# Seventeen-residue loops and flat strands: a nanobody against CO040

A valine on one strand of the target, the CO040 protein from Tetrapoda, lay where two loops of the starting nanobody met. Around it were other nonpolar side chains, a proline-containing loop and a few charged residues.

Target sequence: MLGRVCRPAVSVTAVARAAAVRAHTMPRKEGKEGKGRKTEPPAAAHPAGPVVLDKSGSVLIAVHAKPGSKLNAVTDVTTEAVGVAIAAPPTEGEANAELCLYLSKVLEVRKSEVNLHKGGKSREKVVKISAAITPEVVLEKLKSEASKS

Starting nanobody: QVQLVESGGGLVQAGGSLRLSCAVSGRTSSVRQVGWFRQAPGKEREFVATILDVFDLELYADSVKGRFTISRDTAKNMVFLQMNSLKIEDTALYYCAVSKLYYSYTYPNPDVYDYWGQGTQVTVSS

Backbone model:
């Protein structure tokens, strides 16, 4: 899938109203019908996917961890999570440390700027990037790494 | 495939508090983001708050920051809106809504939410 999802880039500000809000304009709808007439999302409103910006300016990544692999790899980037094969035993401490180290190399940020935010004992993890990097750049680097199949 | 039932609305005096609940059922494992919206008579539906599931990221409209808190109980598939320091202008029909995707920029747009509840009325009197 090569499509730039929507043509225009990021719609920008988390606090701004997207242009199409007026759209659709559900001016008279009361949610009774759950209206199948969802006005379409604005052309620039694509999902964030598995990489979002938190209020402090840090970037959060939803990760599906796959420990016990022979090589570190970003295996896929879906709308729900980034799949990461981890070249570490499936013990929590070793896999978590290797995940953060690997992602710091993929994202070209300092190891100290990559921390496990949630999911220490789970394959469903959230990794926090405290570097000066945008969700868009993070997603781009992860997708690029995934294409090195 | 996802059903939403709001509760907890009612009549309350200005300055008071109220807690809304949203019970989420059906294919709840597909739920990624839950939002609260409100609609006053003669006005368009406006965004109140949202929470992004796995991230536990809470985002609020400026008009409610510091007064309202969104939270969830994942074991019970419940999402809550705690409303404190209520004002007359908070009077509205309040809806919860669900998206199966994450939206970190366009979350105030109702159109990105896939399923909606029927709403619960909140009336704030002077």
């Amino acid at each position: 899938m090569l499509g730039r999802v929507c043509r225009p880039a990021v719609s920008v500000t988390a606090v701004a109203r997207a242009a199409a809000v007026r759209a659709h304009t559900m001016p008279r709808k009361e949610g009774k019908e759950g209206k199948g007439r969802k006005t379409e999302p604005p052309a620039a409103a694509h999902p964030a996917g598995p990489v979002v910006l938190d209020k402090s300016g840090s970037v959060l990544i939803a990760v599906h961890a796959k420990p016990g692999s022979k090589l570190n790899a970003v295996t896929d980037v879906t709308t729900e999570a980034v799949g990461v094969a981890i070249a570490a035993p499936p013990t929590e401490g070793e896999a978590n440390a290797e995940l953060c180290l690997y992602l710091s190399k993929v994202l070209e940020v300092r190891k100290s700027e990559v921390n496990l935010h949630k999911g220490g004992k789970s394959r469903e993890k959230v990794v926090k990037i405290s570097a000066a990097i945008t969700p868009e750049v993070v997603l781009e680097k992860l997708k690029s790494e995934a294409s090195k199949s | 495939q996802v059903q939403l039932v709001e509760s907890g609305g009612g009549l309350v005096q200005a300055g008071g508090s109220l807690r809304l609940s949203c019970a989420v059922s059906g294919r709840t494992s597909s739920v990624r983001q839950v939002g609260w919206f409100r609609q006053a008579p003669g006005k368009e539906r406006e965004f109140v708050a949202t929470i992004l599931d796995v991230f536990d990221l809470e985002l609020y409209a400026d008009s409610v920051k510091g007064r309202f808190t969104i939270s969830r109980d994942t074991a019970k598939n419940m999402v809550f809106l705690q409303m404190n320091s209520l004002k007359i202008e908070d009077t509205a029909l309040y809806y919860c809504a669900v998206s199966k995707l994450y939206y970190s920029y366009t979350y105030p747009n109702p159109d990105v939410y896939d399923y909606w509840g029927q709403g619960t009325q909140v009336t704030v009197s002077s």

Residues are numbered sequentially along each chain, without an antibody numbering scheme. All structures and effects on binding were computed, and none was tested experimentally. Each trial was built on the best design up to that point, called the current lead, and compared with it.

## Trial 1: F55M

F55M pushed predicted binding sharply downward. In the binder's CDR2, F55 had rested against target P50, V52, L60, I61, A62 and V126, a nonpolar patch formed mostly by strands. With methionine, the complex could not be modelled reliably. Methionine is also hydrophobic, so the patch probably called for something more specific, such as a flat, rigid ring. The starting design remained the current lead.

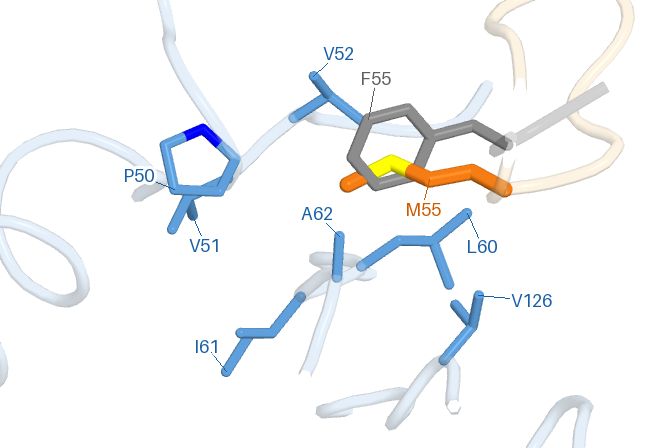
F55M near target P50, V52, L60, A62 and V126, with the old side chain gray, the new one orange and target residues blue. These views use one predicted model apiece and draw its polar contacts as dashes; only those that persist from model to model count as bonds in the text.

## Trial 2: Y107R

Relative to the current lead, Y107R made the predicted interaction much weaker. Binder Y107, in CDR3, had no consistent target contact, yet the arginine variant had no dependable binding pose. The contacts did not explain this loss, though the tyrosine may have supported the loop's shape.

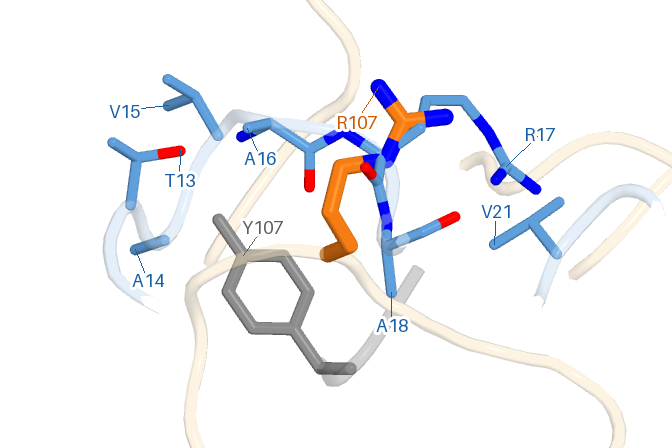
Y107R, overlaid on the earlier pose, near target T13, A16 and R17.

## Trial 3: Y102I

The computed verdict on Y102I was strongly destabilizing for binding. Y102, in the binder's CDR3, had formed a backbone-to-backbone hydrogen bond with target A48, and the variant could not be placed with confidence. Isoleucine has the same backbone atoms, but it branches close to the main chain and may have disfavored the geometry that bond needed.

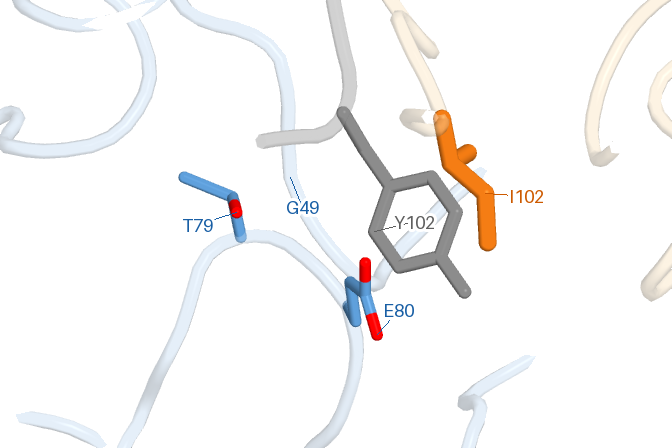
Y102I near target G49, T79 and E80.

## Trial 4: Y105E

With Y105E, predicted binding appeared enhanced. Binder Y105, in CDR3, had lain against target E136 and hydrogen-bonded to it. The glutamate made no consistent contact, and the pose shifted. Giving up a hydrogen bond and introducing a charge like that of E136 would normally look unpromising, so any benefit probably came through the repositioning. This variant became the current lead.

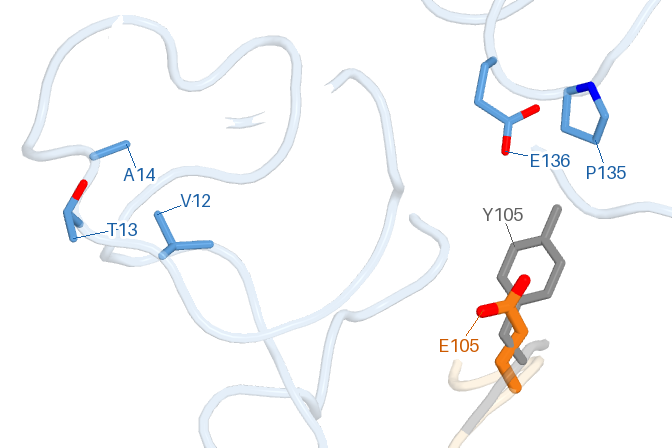
Y105E near target V12, T13, P135 and E136.

## Trial 5: D53L/D111S

Benchmarked against the current lead, D53L/D111S ranked higher for predicted binding. Binder position 53, in CDR2, had no persistent target contact before or after. In CDR3, D111 had touched target P42, whereas serine engaged nothing steadily, and the pose moved again.

Removing two negative charges may have altered the loops or the overall electrostatics, but the contacts offered no clear explanation and neither replacement was tested alone. Both joined Y105E in the current lead.

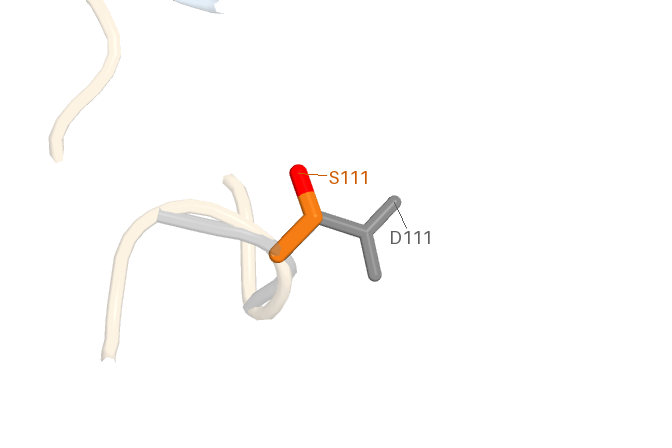
D111S, with the old binder overlaid on the new pose and no target residue close enough to be drawn.

## Trial 6: F55L

The binder bearing F55L was predicted to underperform the current lead by a wide margin. Its phenylalanine had still covered the same six target residues, and leucine left no trustworthy pose. Like methionine, leucine kept the hydrophobic character but lacked the broad aromatic face, again suggesting that shape mattered on this patch.

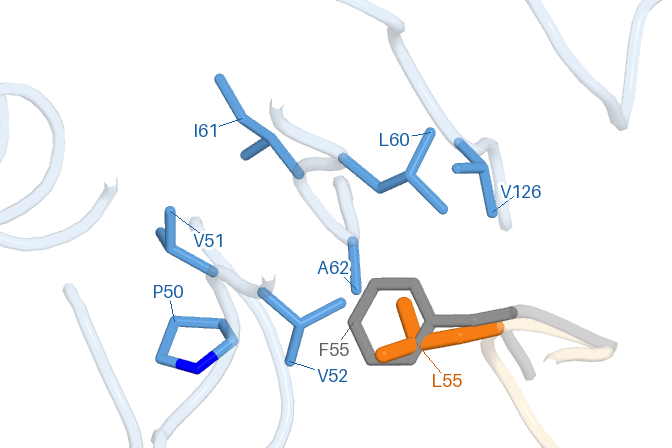
F55L, overlaid on the earlier pose, near target P50, V52, L60, A62 and V126.

## Trial 7: R32K/Q33A

R32K/Q33A drove predicted binding steeply down. In the binder's CDR1, lysine preserved the packing and salt bridge that R32 had made with target E80, and position 33 had no stable contact either way. However, the pose shifted, separating binder F55 from target P50 and binder S104 from target V52. Keeping a local charge pair thus did not guarantee keeping the rest of the interface. The loss could not be assigned to either replacement.

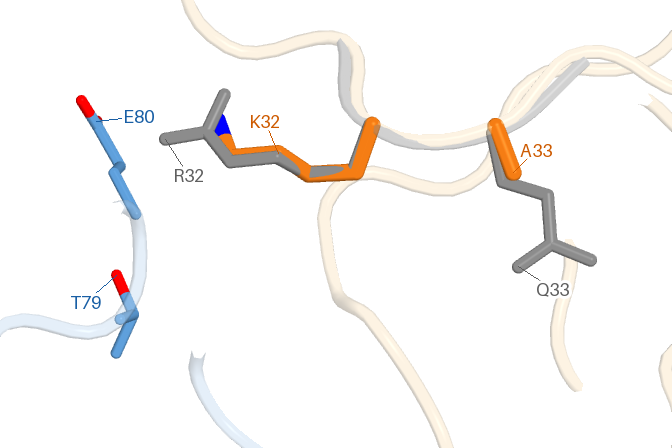
R32K/Q33A near target T79 and E80, with the old binder overlaid on the new pose.

## Trial 8: F55Y

F55Y left the modelled interaction far weaker than the current lead's. Tyrosine retained the ring that had covered the target's nonpolar patch, yet no reliable complex emerged. Its hydroxyl may have crowded the patch or been buried without a hydrogen-bond partner. Together with methionine and leucine, this pointed to a close fit for an unsubstituted ring.

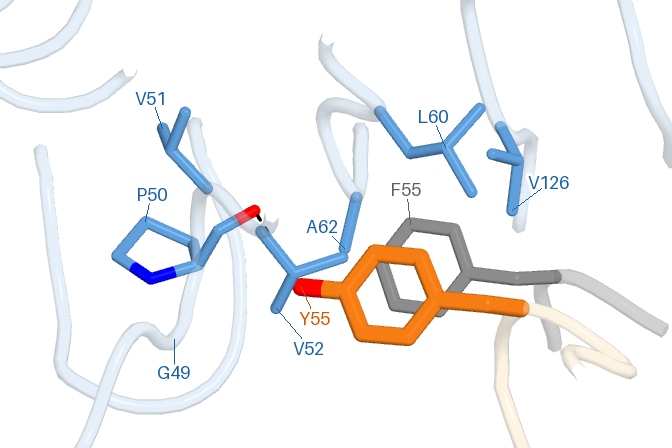
F55Y near target P50, V52, L60, A62 and V126.

## Trial 9: Y102P

Y102P was judged heavily destabilizing for predicted binding. The current lead had the backbone hydrogen bond between binder Y102 and target A48, whereas the variant's placement was uncertain. Proline lacks an amide hydrogen and, more severely than isoleucine, restricts the main chain. Both results fitted a need for a particular loop conformation, although loss of the aromatic ring could also have contributed.

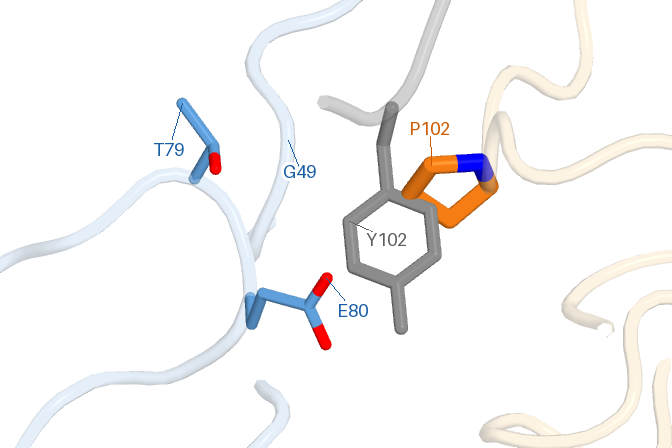
Y102P near target G49, T79 and E80.

## Trial 10: E58R/S104T

In the presence of E58R/S104T, modelled binding appeared diminished. Binder E58, in CDR2, had only grazed target K55, while arginine made a hydrogen bond to it involving the backbone. In CDR3, threonine kept S104's contact with target V52 and added one with A48.

The pose shifted, and the added contacts brought no net benefit. A positive charge near K55 or extra bulk at position 104 might have been responsible, but the trial could not distinguish them.

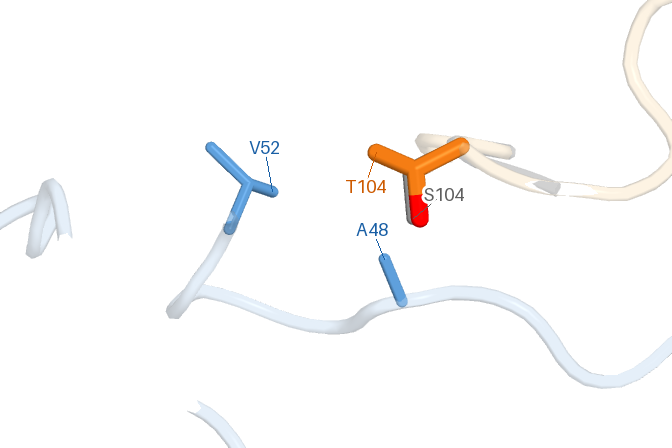
S104T near target A48 and V52, with the old binder overlaid on the new pose.

## Trial 11: V54Y/F55Y

Against the current lead, V54Y/F55Y ranked far lower for predicted binding. Binder V54 had brushed target A62, K118 and V126, beside the patch covered by F55. With two adjacent tyrosines in CDR2, no convincing pose was found. F55Y had already caused a large drop alone, so little could be learned about position 54.

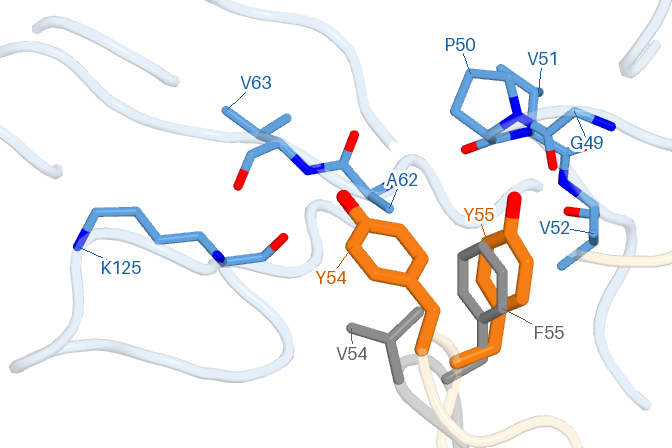
V54Y/F55Y, overlaid on the earlier pose, near target P50, V52, A62 and K125.

## Trial 12: Y103H

The Y103H binder was expected to underperform the current lead. In CDR3, Y103 had lain along target loop residues A45, H46 and P47. Histidine touched only A48, and the binder adopted a different pose. The smaller, more polar ring probably covered this stretch less well, since tyrosine offers a broad face that pairs readily with proline.

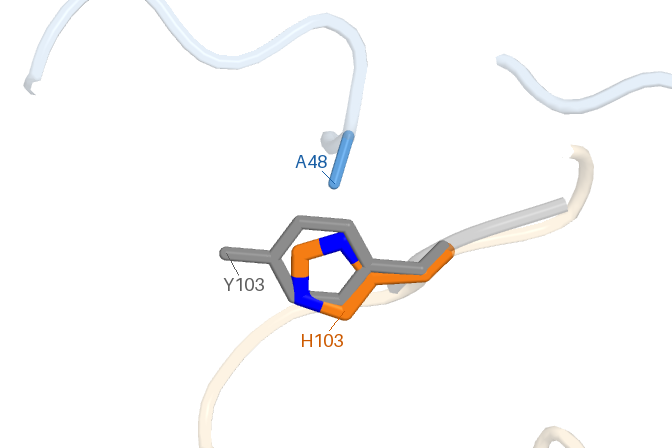
Y103H near target A48, with the old binder overlaid on the new pose.

## Trial 13: L52V

L52V sent predicted binding far downward. The binder's L52, in CDR2, had made only glancing contact with the target's V52, but shortening it left no credible pose. So slight a contact hardly explained the loss. The leucine may instead have helped position the loop carrying F55.

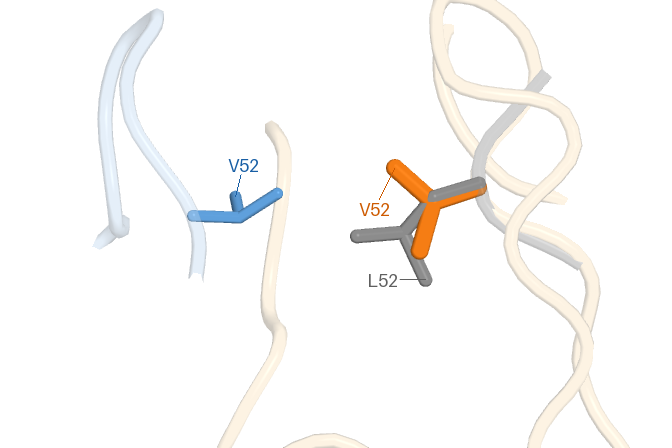
Binder L52V, overlaid on the earlier pose, near target V52.

## Trial 14: L52F/F55Y

Compared with the current lead, L52F/F55Y greatly weakened the predicted interaction. It enlarged both the binder residue that skimmed target V52 and the one covering the nonpolar patch, and the resulting complex could not be modelled with confidence. Because F55Y was damaging by itself, this did not establish whether position 52 could accept phenylalanine.

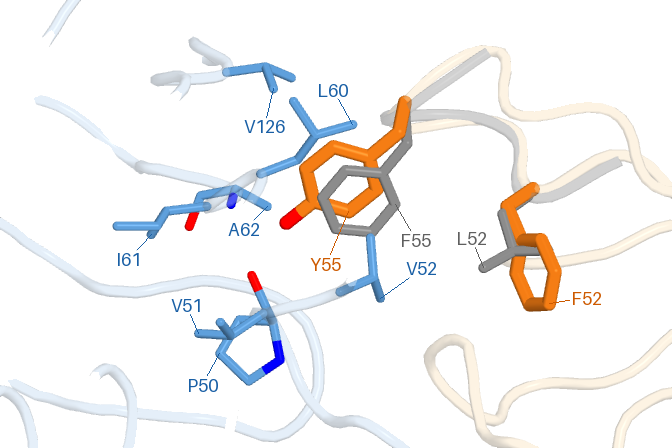
L52F/F55Y, overlaid on the earlier pose, near target P50, V52, L60, A62 and V126.

## Trial 15: Q33A/P108S

Q33A/P108S proved destabilizing for computed binding. Neither binder position, 33 in CDR1 or 108 in CDR3, had a lasting target contact before or after, but the pose shifted. Binder L52 settled against target V52, while F55 lost P50. Binder Y103 gained target A48 but left A45 and H46.

Removing a proline may have loosened CDR3. However, both variants containing Q33A lost the P50 contact, so that replacement was also a suspect. Neither was isolated.

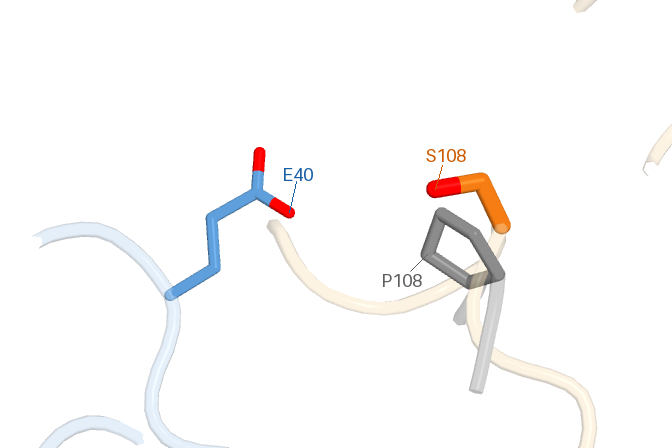
P108S near target E40.

## Trial 16: Y103W/Y107R

With Y103W/Y107R, predicted binding appeared greatly diminished. Binder Y103 had covered target A45 through P47, and Y107 by this stage lightly touched V12 and A16 on a target helix. The variant had no reliable pose. Tryptophan might have been too large, but Y107R had produced a similar loss on the starting design and could have accounted for this one.

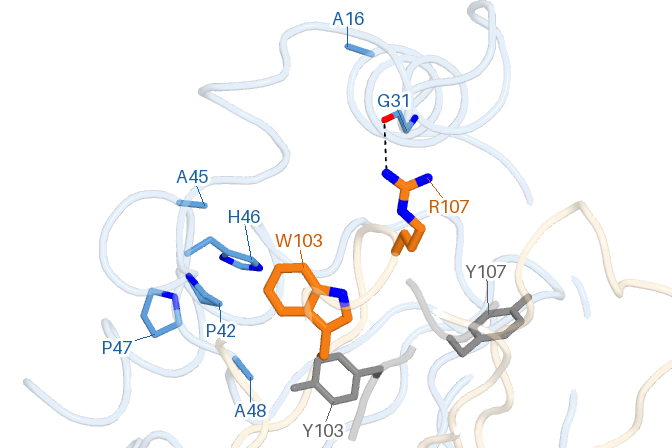
Y103W/Y107R near target A16, A45, H46 and P47.

## Trial 17: Y103D/T106I

Y103D/T106I ranked well below the current lead, a large loss in predicted binding. Binder Y103 had rested on target A45, H46 and P47, and T106 on A45. In the variant's different pose, neither new side chain held a contact. A short, charged aspartate seemed a poor substitute for a broad ring, consistent with the histidine result, though T106I may have shared the responsibility.

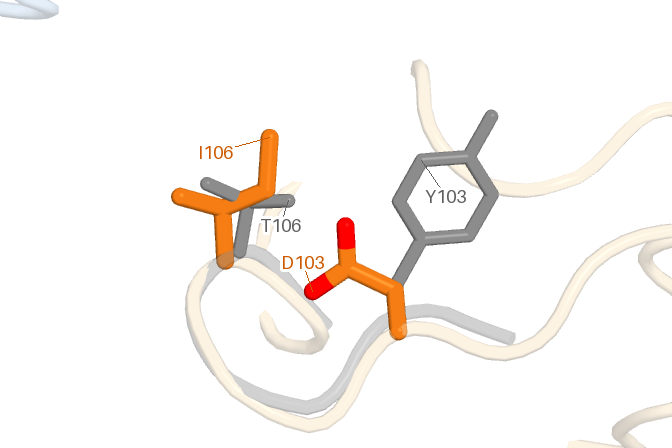
Y103D/T106I, with the old binder overlaid on the new pose and no target residue close enough to be drawn.

## The final design

The best design overall was D53L/Y105E/D111S, from trial 5. Its predicted binding was far better than that of the starting nanobody, and its interface was modelled with moderate confidence.

Final nanobody: QVQLVESGGGLVQAGGSLRLSCAVSGRTSSVRQVGWFRQAPGKEREFVATILLVFDLELYADSVKGRFTISRDTAKNMVFLQMNSLKIEDTALYYCAVSKLYYSETYPNPSVYDYWGQGTQVTVSS

In this model, binder E105 and L59 touched target V15 and V12, respectively, and binder V112 touched target A45. Two pairs of like charges lay close together: binder E105 with target E136, and binder framework residue R72 with target K118.

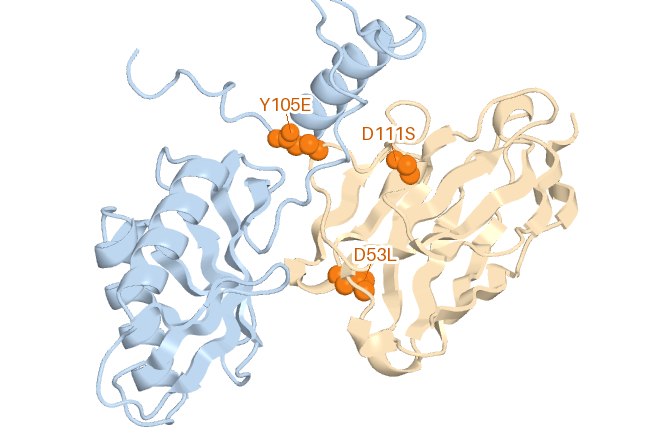
The final complex, with the target pale blue, the binder pale orange and the side chains that differ from the start as orange spheres.

## What this target wants from a binder

The predictions favored phenylalanine at binder position 55, over the target's nonpolar patch around V52, L60, A62 and V126. Methionine, leucine and tyrosine were all poor substitutes, and nearby binder position 52 preferred leucine to valine.

Along the target loop from A45 to A48, they favored tyrosine at binder position 103 for broad packing and at 102 for a conformation that allowed the backbone hydrogen bond. Binder L101, S104 and T106 added packing. Salt bridges joined binder R32 to target E80 and binder D56 to target K118, although the need for those charges was never tested.

The predicted gains came from Y105E and the D53L/D111S pair, which shifted the pose while keeping these central contacts. The models argued against small polar replacements at position 103, backbone-restricting ones at 102 and arginine at 107, and against assuming that a residue with little target contact was free to change.